A tryptophan sat in the middle of the site, on a helix of a four-helix bundle protein from Candidatus Falkowbacteria. To one side lay a pair of neighbouring tyrosines, and to the other a stretch rich in acidic side chains. The binder was a nanobody of 116 residues. All structures and effects on binding described here were computed, and none was measured.

Target, possibly one domain of the full protein: MREERQQVNKKFMEQKEEKGHEKMIVWKSIEELDEIVREIPRKIPNHKHKMIDQLESSNDSTAANFVEGYYSGSLGEYIKFLKYSRRSCAEVFVRGRRVFNYGYIDKELFDRFEDRCIKTGYLIDQTRKSLEEKQARER

Starting nanobody: EVQLVESGGGLVQAGGSLRLFCAASGFTVSDSIIAWLRQAPGKRREWVALISSANIKYYADSVKDRFTISRDNAKNTVSLQMNSLKPEDTAIYFCARMLDDGGVLWGQGTQVTVSS

Folding the sequences together gives this model.
Amino acid sequence: MREERQQVNKKFMEQKEEKGHEKMIVWKSIEELDEIVREIPRKIPNHKHKMIDQLESSNDSTAANFVEGYYSGSLGEYIKFLKYSRRSCAEVFVRGRRVFNYGYIDKELFDRFEDRCIKTGYLIDQTRKSLEEKQARER
Amino acid sequence: EVQLVESGGGLVQAGGSLRLFCAASGFTVSDSIIAWLRQAPGKRREWVALISSANIKYYADSVKDRFTISRDNAKNTVSLQMNSLKPEDTAIYFCARMLDDGGVLWGQGTQVTVSS
């Protein structure tokens, strides 16, 4: 598991060296997080409506904010929406950890969820930093 | 040639429905990330809906519960079903493909006009 995680991280770092490909790496990570998160509500008792709604809403917002920035056509707007997407991703992690702490999901699912949350947050932050550096140069 | 072509636009009364189609050529929609966007006169282009390569659907808050994005692999199209239309939905609607290199392939757009 540690070696498998290191191999996955190495693969991501190699892909980040391709300028155009970086945006697709971030989106694919958001999509993979979404796929993992969609497994979680099935494990939550149906009467826990607020827990389910909050997790699903923050997960949807992570993707929606990224997409809004991606298609904005404006560097400033893209940076703004990446900040929103990053905050939503942090909320996803907090909400999913709460589900785990309540005992509704097992450690295997939580470890997959946590790993993807960390990677997704990192990738969003790196993309934002790259765009902020570009914005500073264009001033 | 690689392109997207929108169709199905037109004039509709408020409260009505309309279905837009986005036809792809030169690639398949089955594993593509396709979005709908719109631009009203004098306003910036805004995102409306997206369907991922895994068929996960995302919507802007302004159209959630009224619009539905769908994929038809046999026809190589993506569609946007628009219900409960409002005058503020009046815009040119574009479909777009998120490209692997971080770029966007745009269609030419189709006009939707919602009269009060």

Numbering runs sequentially along each chain, with no antibody scheme. At the start, the nanobody's I33, L50, Y58 and M98 surrounded the target's W27, while its framework and CDR3 met the target's Y70 and Y71. A script chose the substitutions, all in the nanobody, and each mutant was made from and compared with the best design so far.

## Mutant 1: Y58→E and D100→T

Y58, in CDR2, lay against the target's W27, D34 and A63 and hydrogen-bonded to D34. D100, in CDR3, grazed the target's G20, H21 and M24. The predicted effect was strongly negative, and the mutant could not be placed reliably. A carboxylate beside D34 may have been repelled, but the two substitutions could not be judged separately.

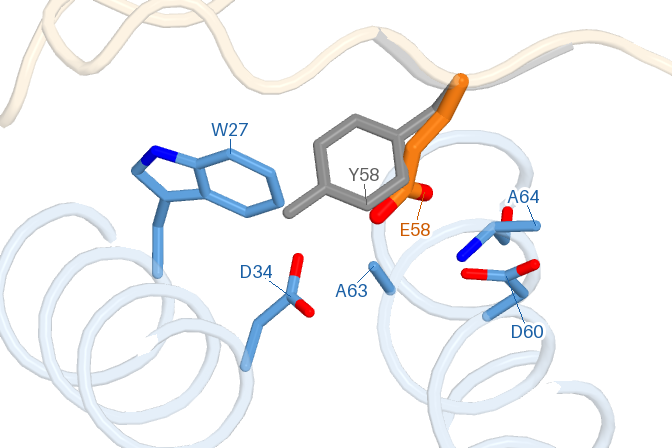
Y58→E laid onto the earlier design's pose near W27, D34 and A63, with the old side chain gray, the new one orange and target residues blue. These views use one predicted model apiece and draw its polar contacts as dashes; the text counts only contacts that most of the models share.

## Mutant 2: Y58→D

Aspartate alone replaced the tyrosine that bridged the target's W27 and D34. This had a large negative predicted effect and left the binding mode uncertain. A short acid would probably lose the aromatic contact and set like charge near D34 and D60.

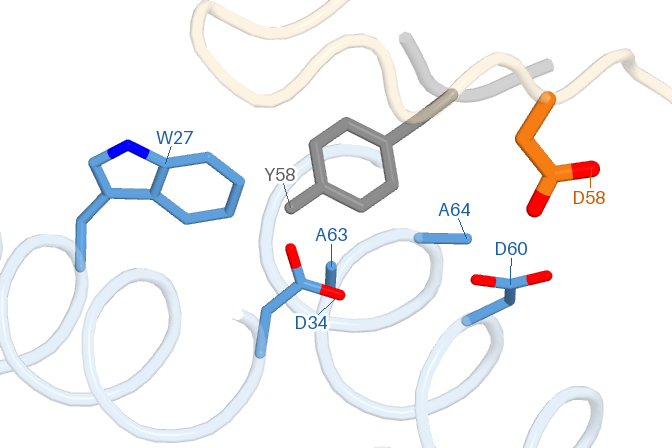
Y58→D with the target's W27, D34, D60 and A63.

## Mutant 3: Y58→F and R97→V

Y58 lost the hydroxyl it offered to the target's D34, and CDR3 lost an arginine that only brushed the target's Y71. Together they were sharply negative in the prediction, and no dependable complex emerged. The missing hydrogen bond or a disturbed CDR3 base could have been responsible.

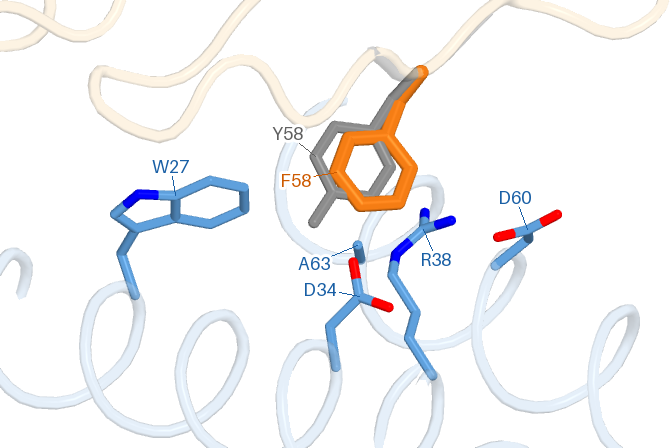
Y58→F laid onto the earlier pose, near the target's W27, D34 and A63.

## Mutant 4: L50→I and D101→V

L50, in CDR2, rested on the target's W27 and V67, whereas D101, in CDR3, skimmed the target's G20 and M24. The predicted effect was markedly negative, with no trustworthy arrangement of the chains. Isoleucine branches nearer the backbone than leucine and may have fitted poorly, although valine could also have altered the loop.

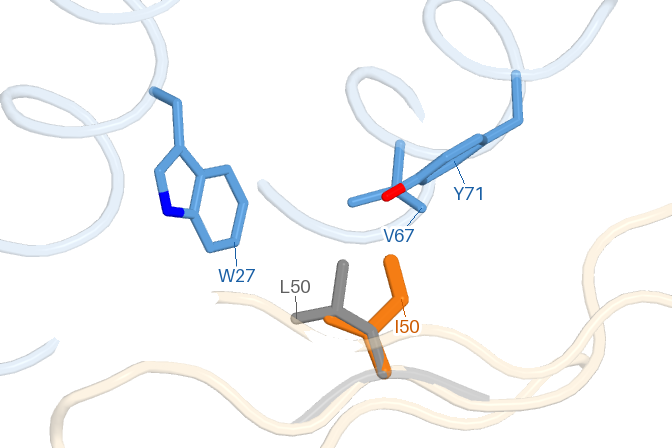
L50→I laid onto the earlier pose, beside the target's W27, V67 and Y71.

## Mutant 5: A96→V

A96, at the base of CDR3, made only glancing contact with the target's Y71. Enlarging it gave a negative predicted effect and an unresolved docking position. The extra methyl groups may have crowded the space that received Y71.

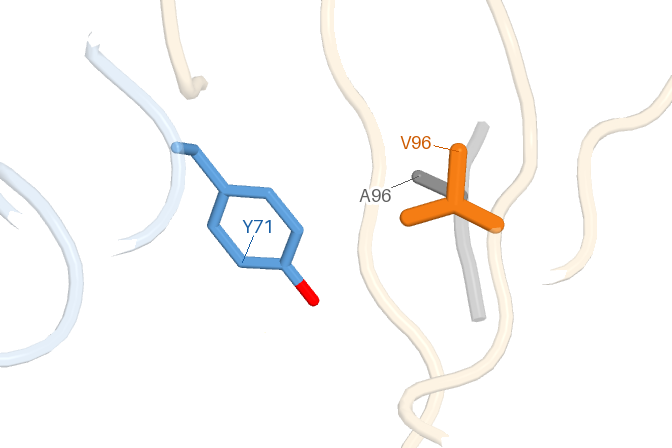
A96→V next to the target's Y71.

## Mutant 6: D101→H

Histidine replaced the aspartate lying loosely by the target's G20 and M24. The predicted effect was neutral. H101 merely brushed the target's K16 and G20, which suggested a peripheral position, and the substitution was not kept.

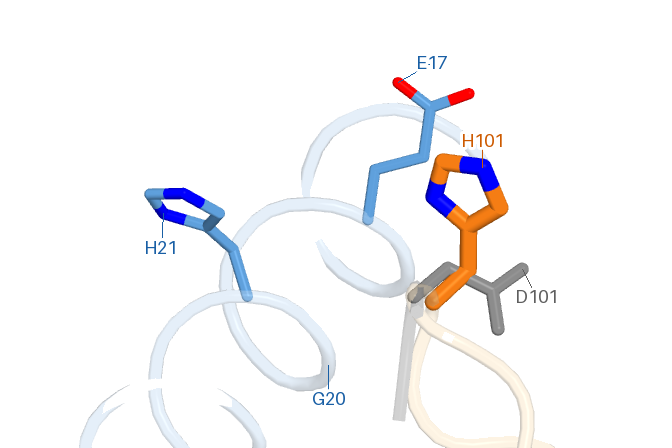
D101→H near the target's E17, G20 and H21.

## Mutant 7: M98→R and V104→T

Both positions belonged to CDR3. M98 nestled among the target's M24, W27, Y70 and Y71, and V104 leaned on the same tyrosines. A strongly negative effect was predicted, and the interface could not be defined. Burying a charge in that hydrophobic cluster was a plausible cause, though arginine was not tested alone.

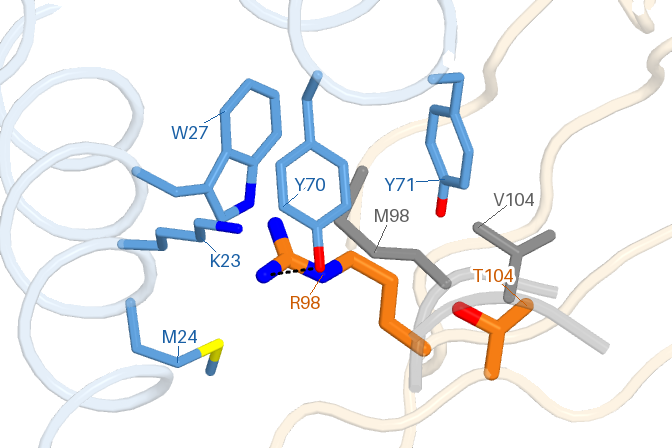
M98→R and V104→T with the target's M24, W27, Y70 and Y71.

## Mutant 8: S52→Y

The small CDR2 residue S52 donated a hydrogen bond to the target's E31. With tyrosine there, the predicted effect was heavily negative and the placement unreliable. The ring was probably too bulky so close to the helix.

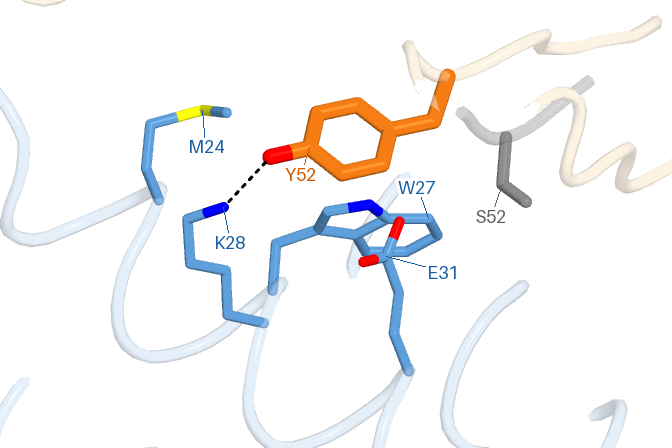
S52→Y near the target's W27, K28 and E31.

## Mutant 9: I33→L and V104→L

I33, in CDR1, pressed against the target's W27, and V104 against its Y70 and Y71. Although both stayed hydrophobic, the predicted effect was strongly negative, with no credible complex. Each substitution removed a branch next to the backbone, so shape may have mattered at either position.

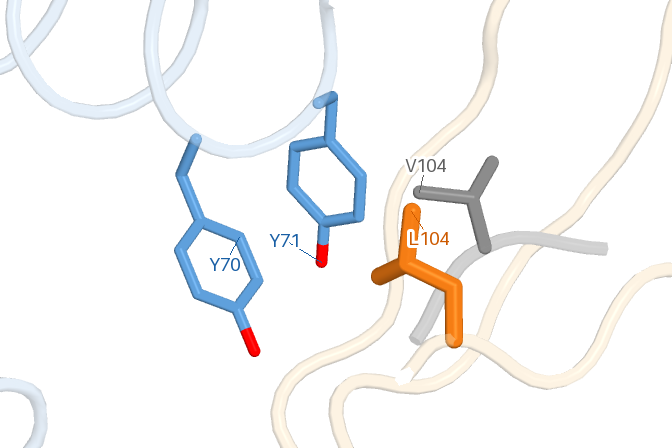
V104→L beside the target's Y70 and Y71.

## Mutant 10: L50→A and G102→K

L50 covered the target's W27 and V67, and the backbone of G102, in CDR3, hydrogen-bonded to the target's Y70. The pair produced a large negative predicted effect, and the chains found no convincing fit. Alanine may have left a cavity, or lysine may have strained a turn that needed glycine.

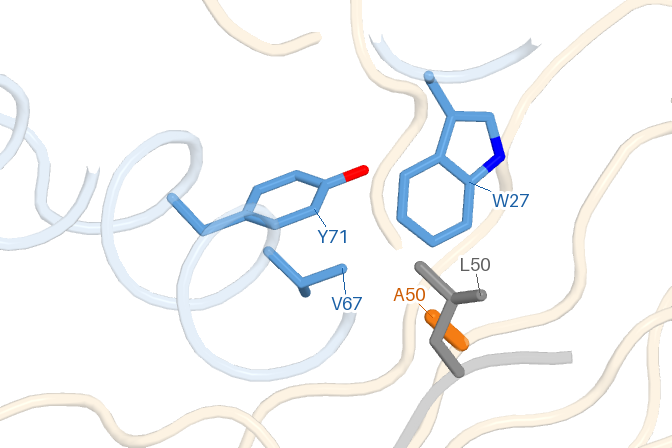
L50→A with the target's W27, V67 and Y71.

## Mutant 11: Y58→F and D101→E

The hydroxyl bonded to the target's D34 was removed again, while the acid near the target's G20 and M24 was lengthened. The predicted effect was negative, and the pose remained in doubt. Since position 101 had tolerated histidine, suspicion fell on phenylalanine, without proof.

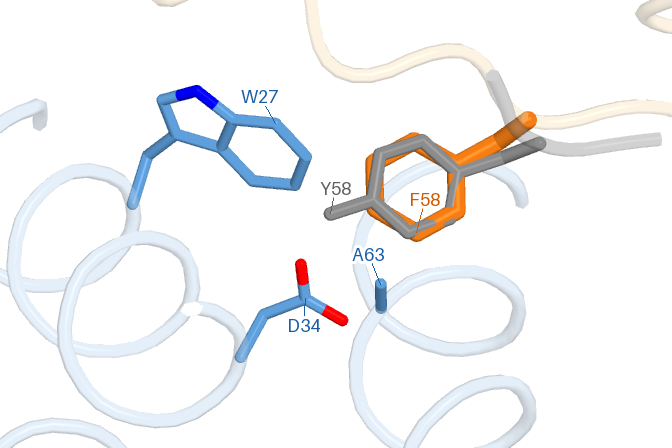
Y58→F among the target's W27, D34 and A63.

## Mutant 12: A54→R

A54, in CDR2, scarcely reached the target's E31 and E35. The predicted effect of arginine was positive, and this mutant became the best design so far. R54 lay along both glutamates and formed a salt bridge with E35. Its length and charge apparently suited an acidic patch that alanine had left unused.

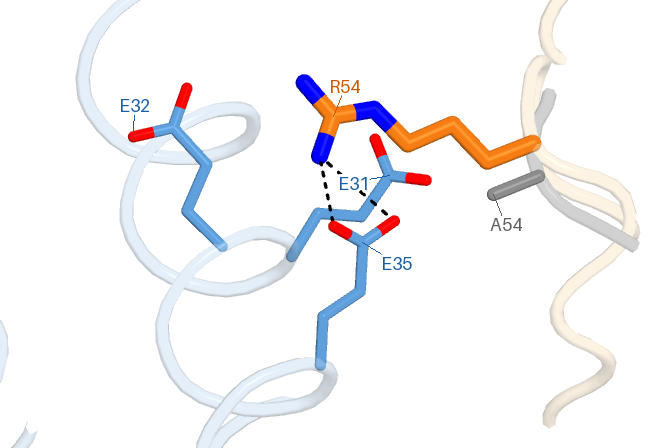
A54→R facing the target's E31, E32 and E35.

## Mutant 13: Y58→F

In the design carrying R54, Y58 touched the target's W27 and A63 and hydrogen-bonded to D34. Removing just its hydroxyl had a negative predicted effect. F58 still contacted W27, D34 and A63, so the lost hydrogen bond was the likely cost, and tyrosine stayed.

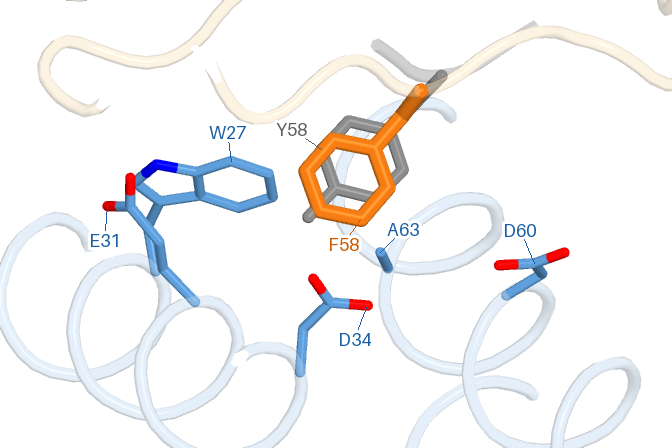
Y58→F with the target's W27, D34, D60 and A63.

## Mutant 14: I33→T and V104→T

Threonine replaced both I33, on the target's W27, and V104, on its Y70 and Y71. The prediction showed a positive effect, and both substitutions were carried forward.

T33 stayed against W27 and added hydrogen bonds to it and to the target's E31, while T104 only grazed the tyrosines. In CDR2, S53 took over from S52 in bonding to E31, and I56 gained contact with the target's D34 and R38. Threonine keeps a branch next to the backbone and adds a hydroxyl, which may have suited the boundary between W27 and E31. Neither substitution was isolated, however, so the credit could not be assigned.

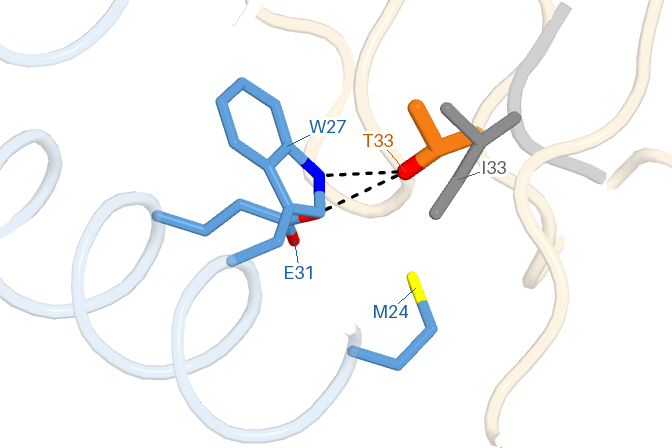
I33→T near the target's M24, W27 and E31.

## Mutant 15: Y58→Q and A96→G

Y58 still joined the target's W27, A63 and D34, and A96 lightly touched its Y71. The predicted effect came out strongly negative. Q58 bonded to the target's D60 and lay against A64 instead, G96 made no lasting contact, and neighbouring contacts shifted, with I56 leaving the target's R38. Glutamine seemed a poor replacement for the phenol ring, though glycine may also have loosened CDR3.

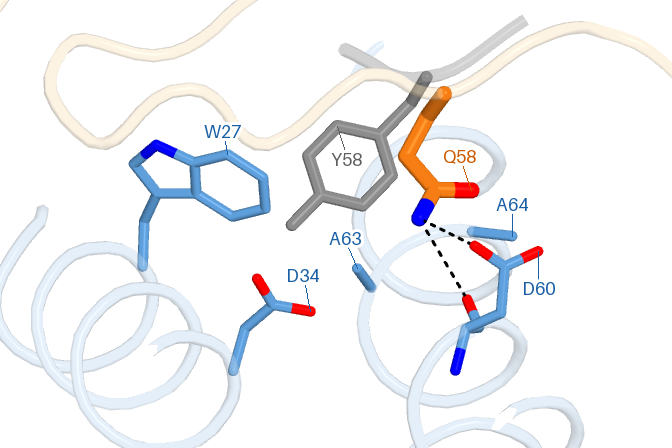
Y58→Q with the target's W27, D34, D60 and A64.

## Mutant 16: T104→S

T104 sat at the fringe of the target's Y70 and Y71. Deleting its methyl group was negative in the prediction, so threonine remained. S104 touched the tyrosines just as lightly, but the nanobody's M98 lost contact with the target's M24. The branched side chain may have helped to hold CDR3 in shape.

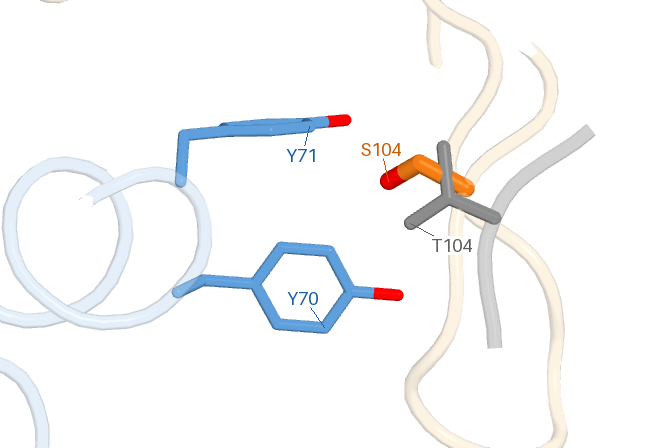
T104→S beside the target's Y70 and Y71.

## Mutant 17: I56→G

I56, in CDR2, lay against the target's D34 and R38. Removing the side chain had a positive predicted effect, giving a new best design so far. G56 hardly touched either residue, but the backbone of R54 gained a hydrogen bond to R38, Y58 reached the target's D60, and framework W47 met the target's E68. A bulky hydrophobic group between charged residues may have kept the loop from settling against the helix.

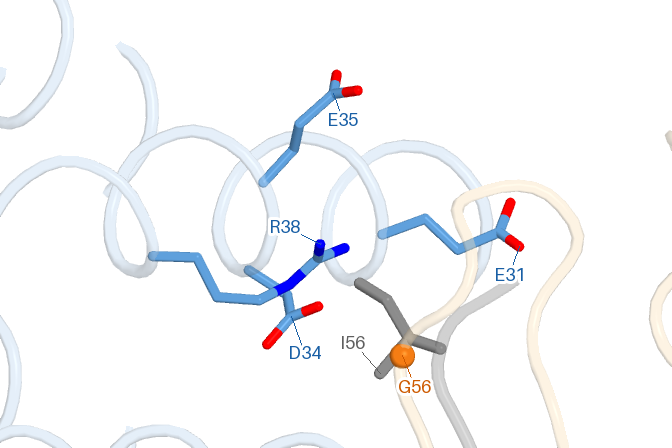
I56→G near the target's D34, E35 and R38.

## Mutant 18: R54→E and Y58→R

By now R54 formed salt bridges with the target's E32 and E35, and Y58 bonded to its D34 while resting on D60 and A63. The combined predicted effect was strongly negative, and neither substitution was kept. E54 put like charge close to E35, and W47 lost the target's E68. R58 did form salt bridges with D34 and D60, but these probably could not offset the charge reversal at 54. Its own contribution remained unknown.

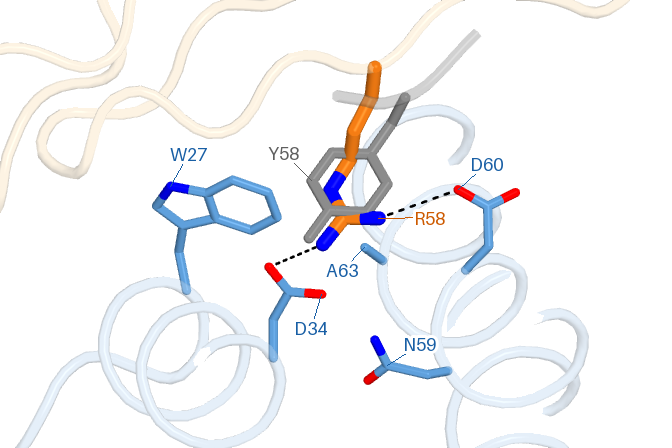
Y58→R with the target's W27, D34, D60 and A63.

## The design and its site

The best design overall was mutant 17, which carried I33→T, A54→R, I56→G and V104→T. Its predicted binding was far better than that of the starting nanobody, and its interface was modelled with confidence.

Final nanobody: EVQLVESGGGLVQAGGSLRLFCAASGFTVSDSTIAWLRQAPGKRREWVALISSRNGKYYADSVKDRFTISRDNAKNTVSLQMNSLKPEDTAIYFCARMLDDGGTLWGQGTQVTVSS

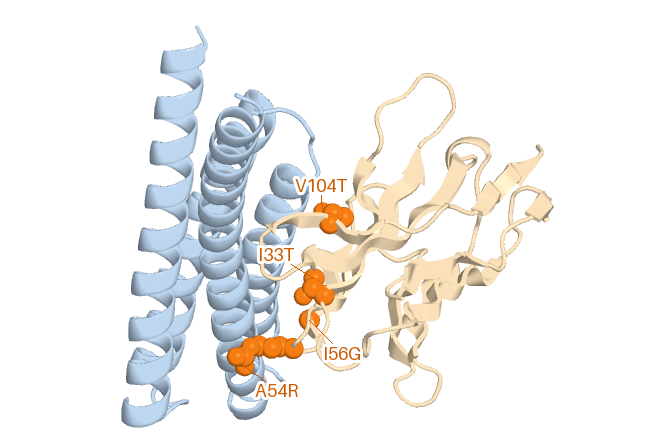
The whole final complex, with the target pale blue, the nanobody pale orange and side chains that differ from the start as orange spheres.

The predictions favored a closely fitted hydrophobic core. The nanobody's L50 and M98 covered the target's W27, its A35, L37, W47 and W106 gathered around the target's Y71, and the backbone of G102 bonded to the target's Y70. Every mutant that altered L50, M98 or G102 had a negative predicted effect, although each carried a second substitution.

Toward the target's acidic stretch, the predictions favored hydrogen-bond donors and positive charge on the binder: arginine at 54 for E32 and E35, tyrosine at 58 for D34, and small hydroxyl-bearing residues near E31. Glycine was preferred to isoleucine at 56, and threonines at 33 and 104 were favored as a pair. The features to avoid, on these predictions, were acids at 54 or 58, loss of the Y58 hydroxyl, added bulk at 52 or 96, and trimming 104 to serine.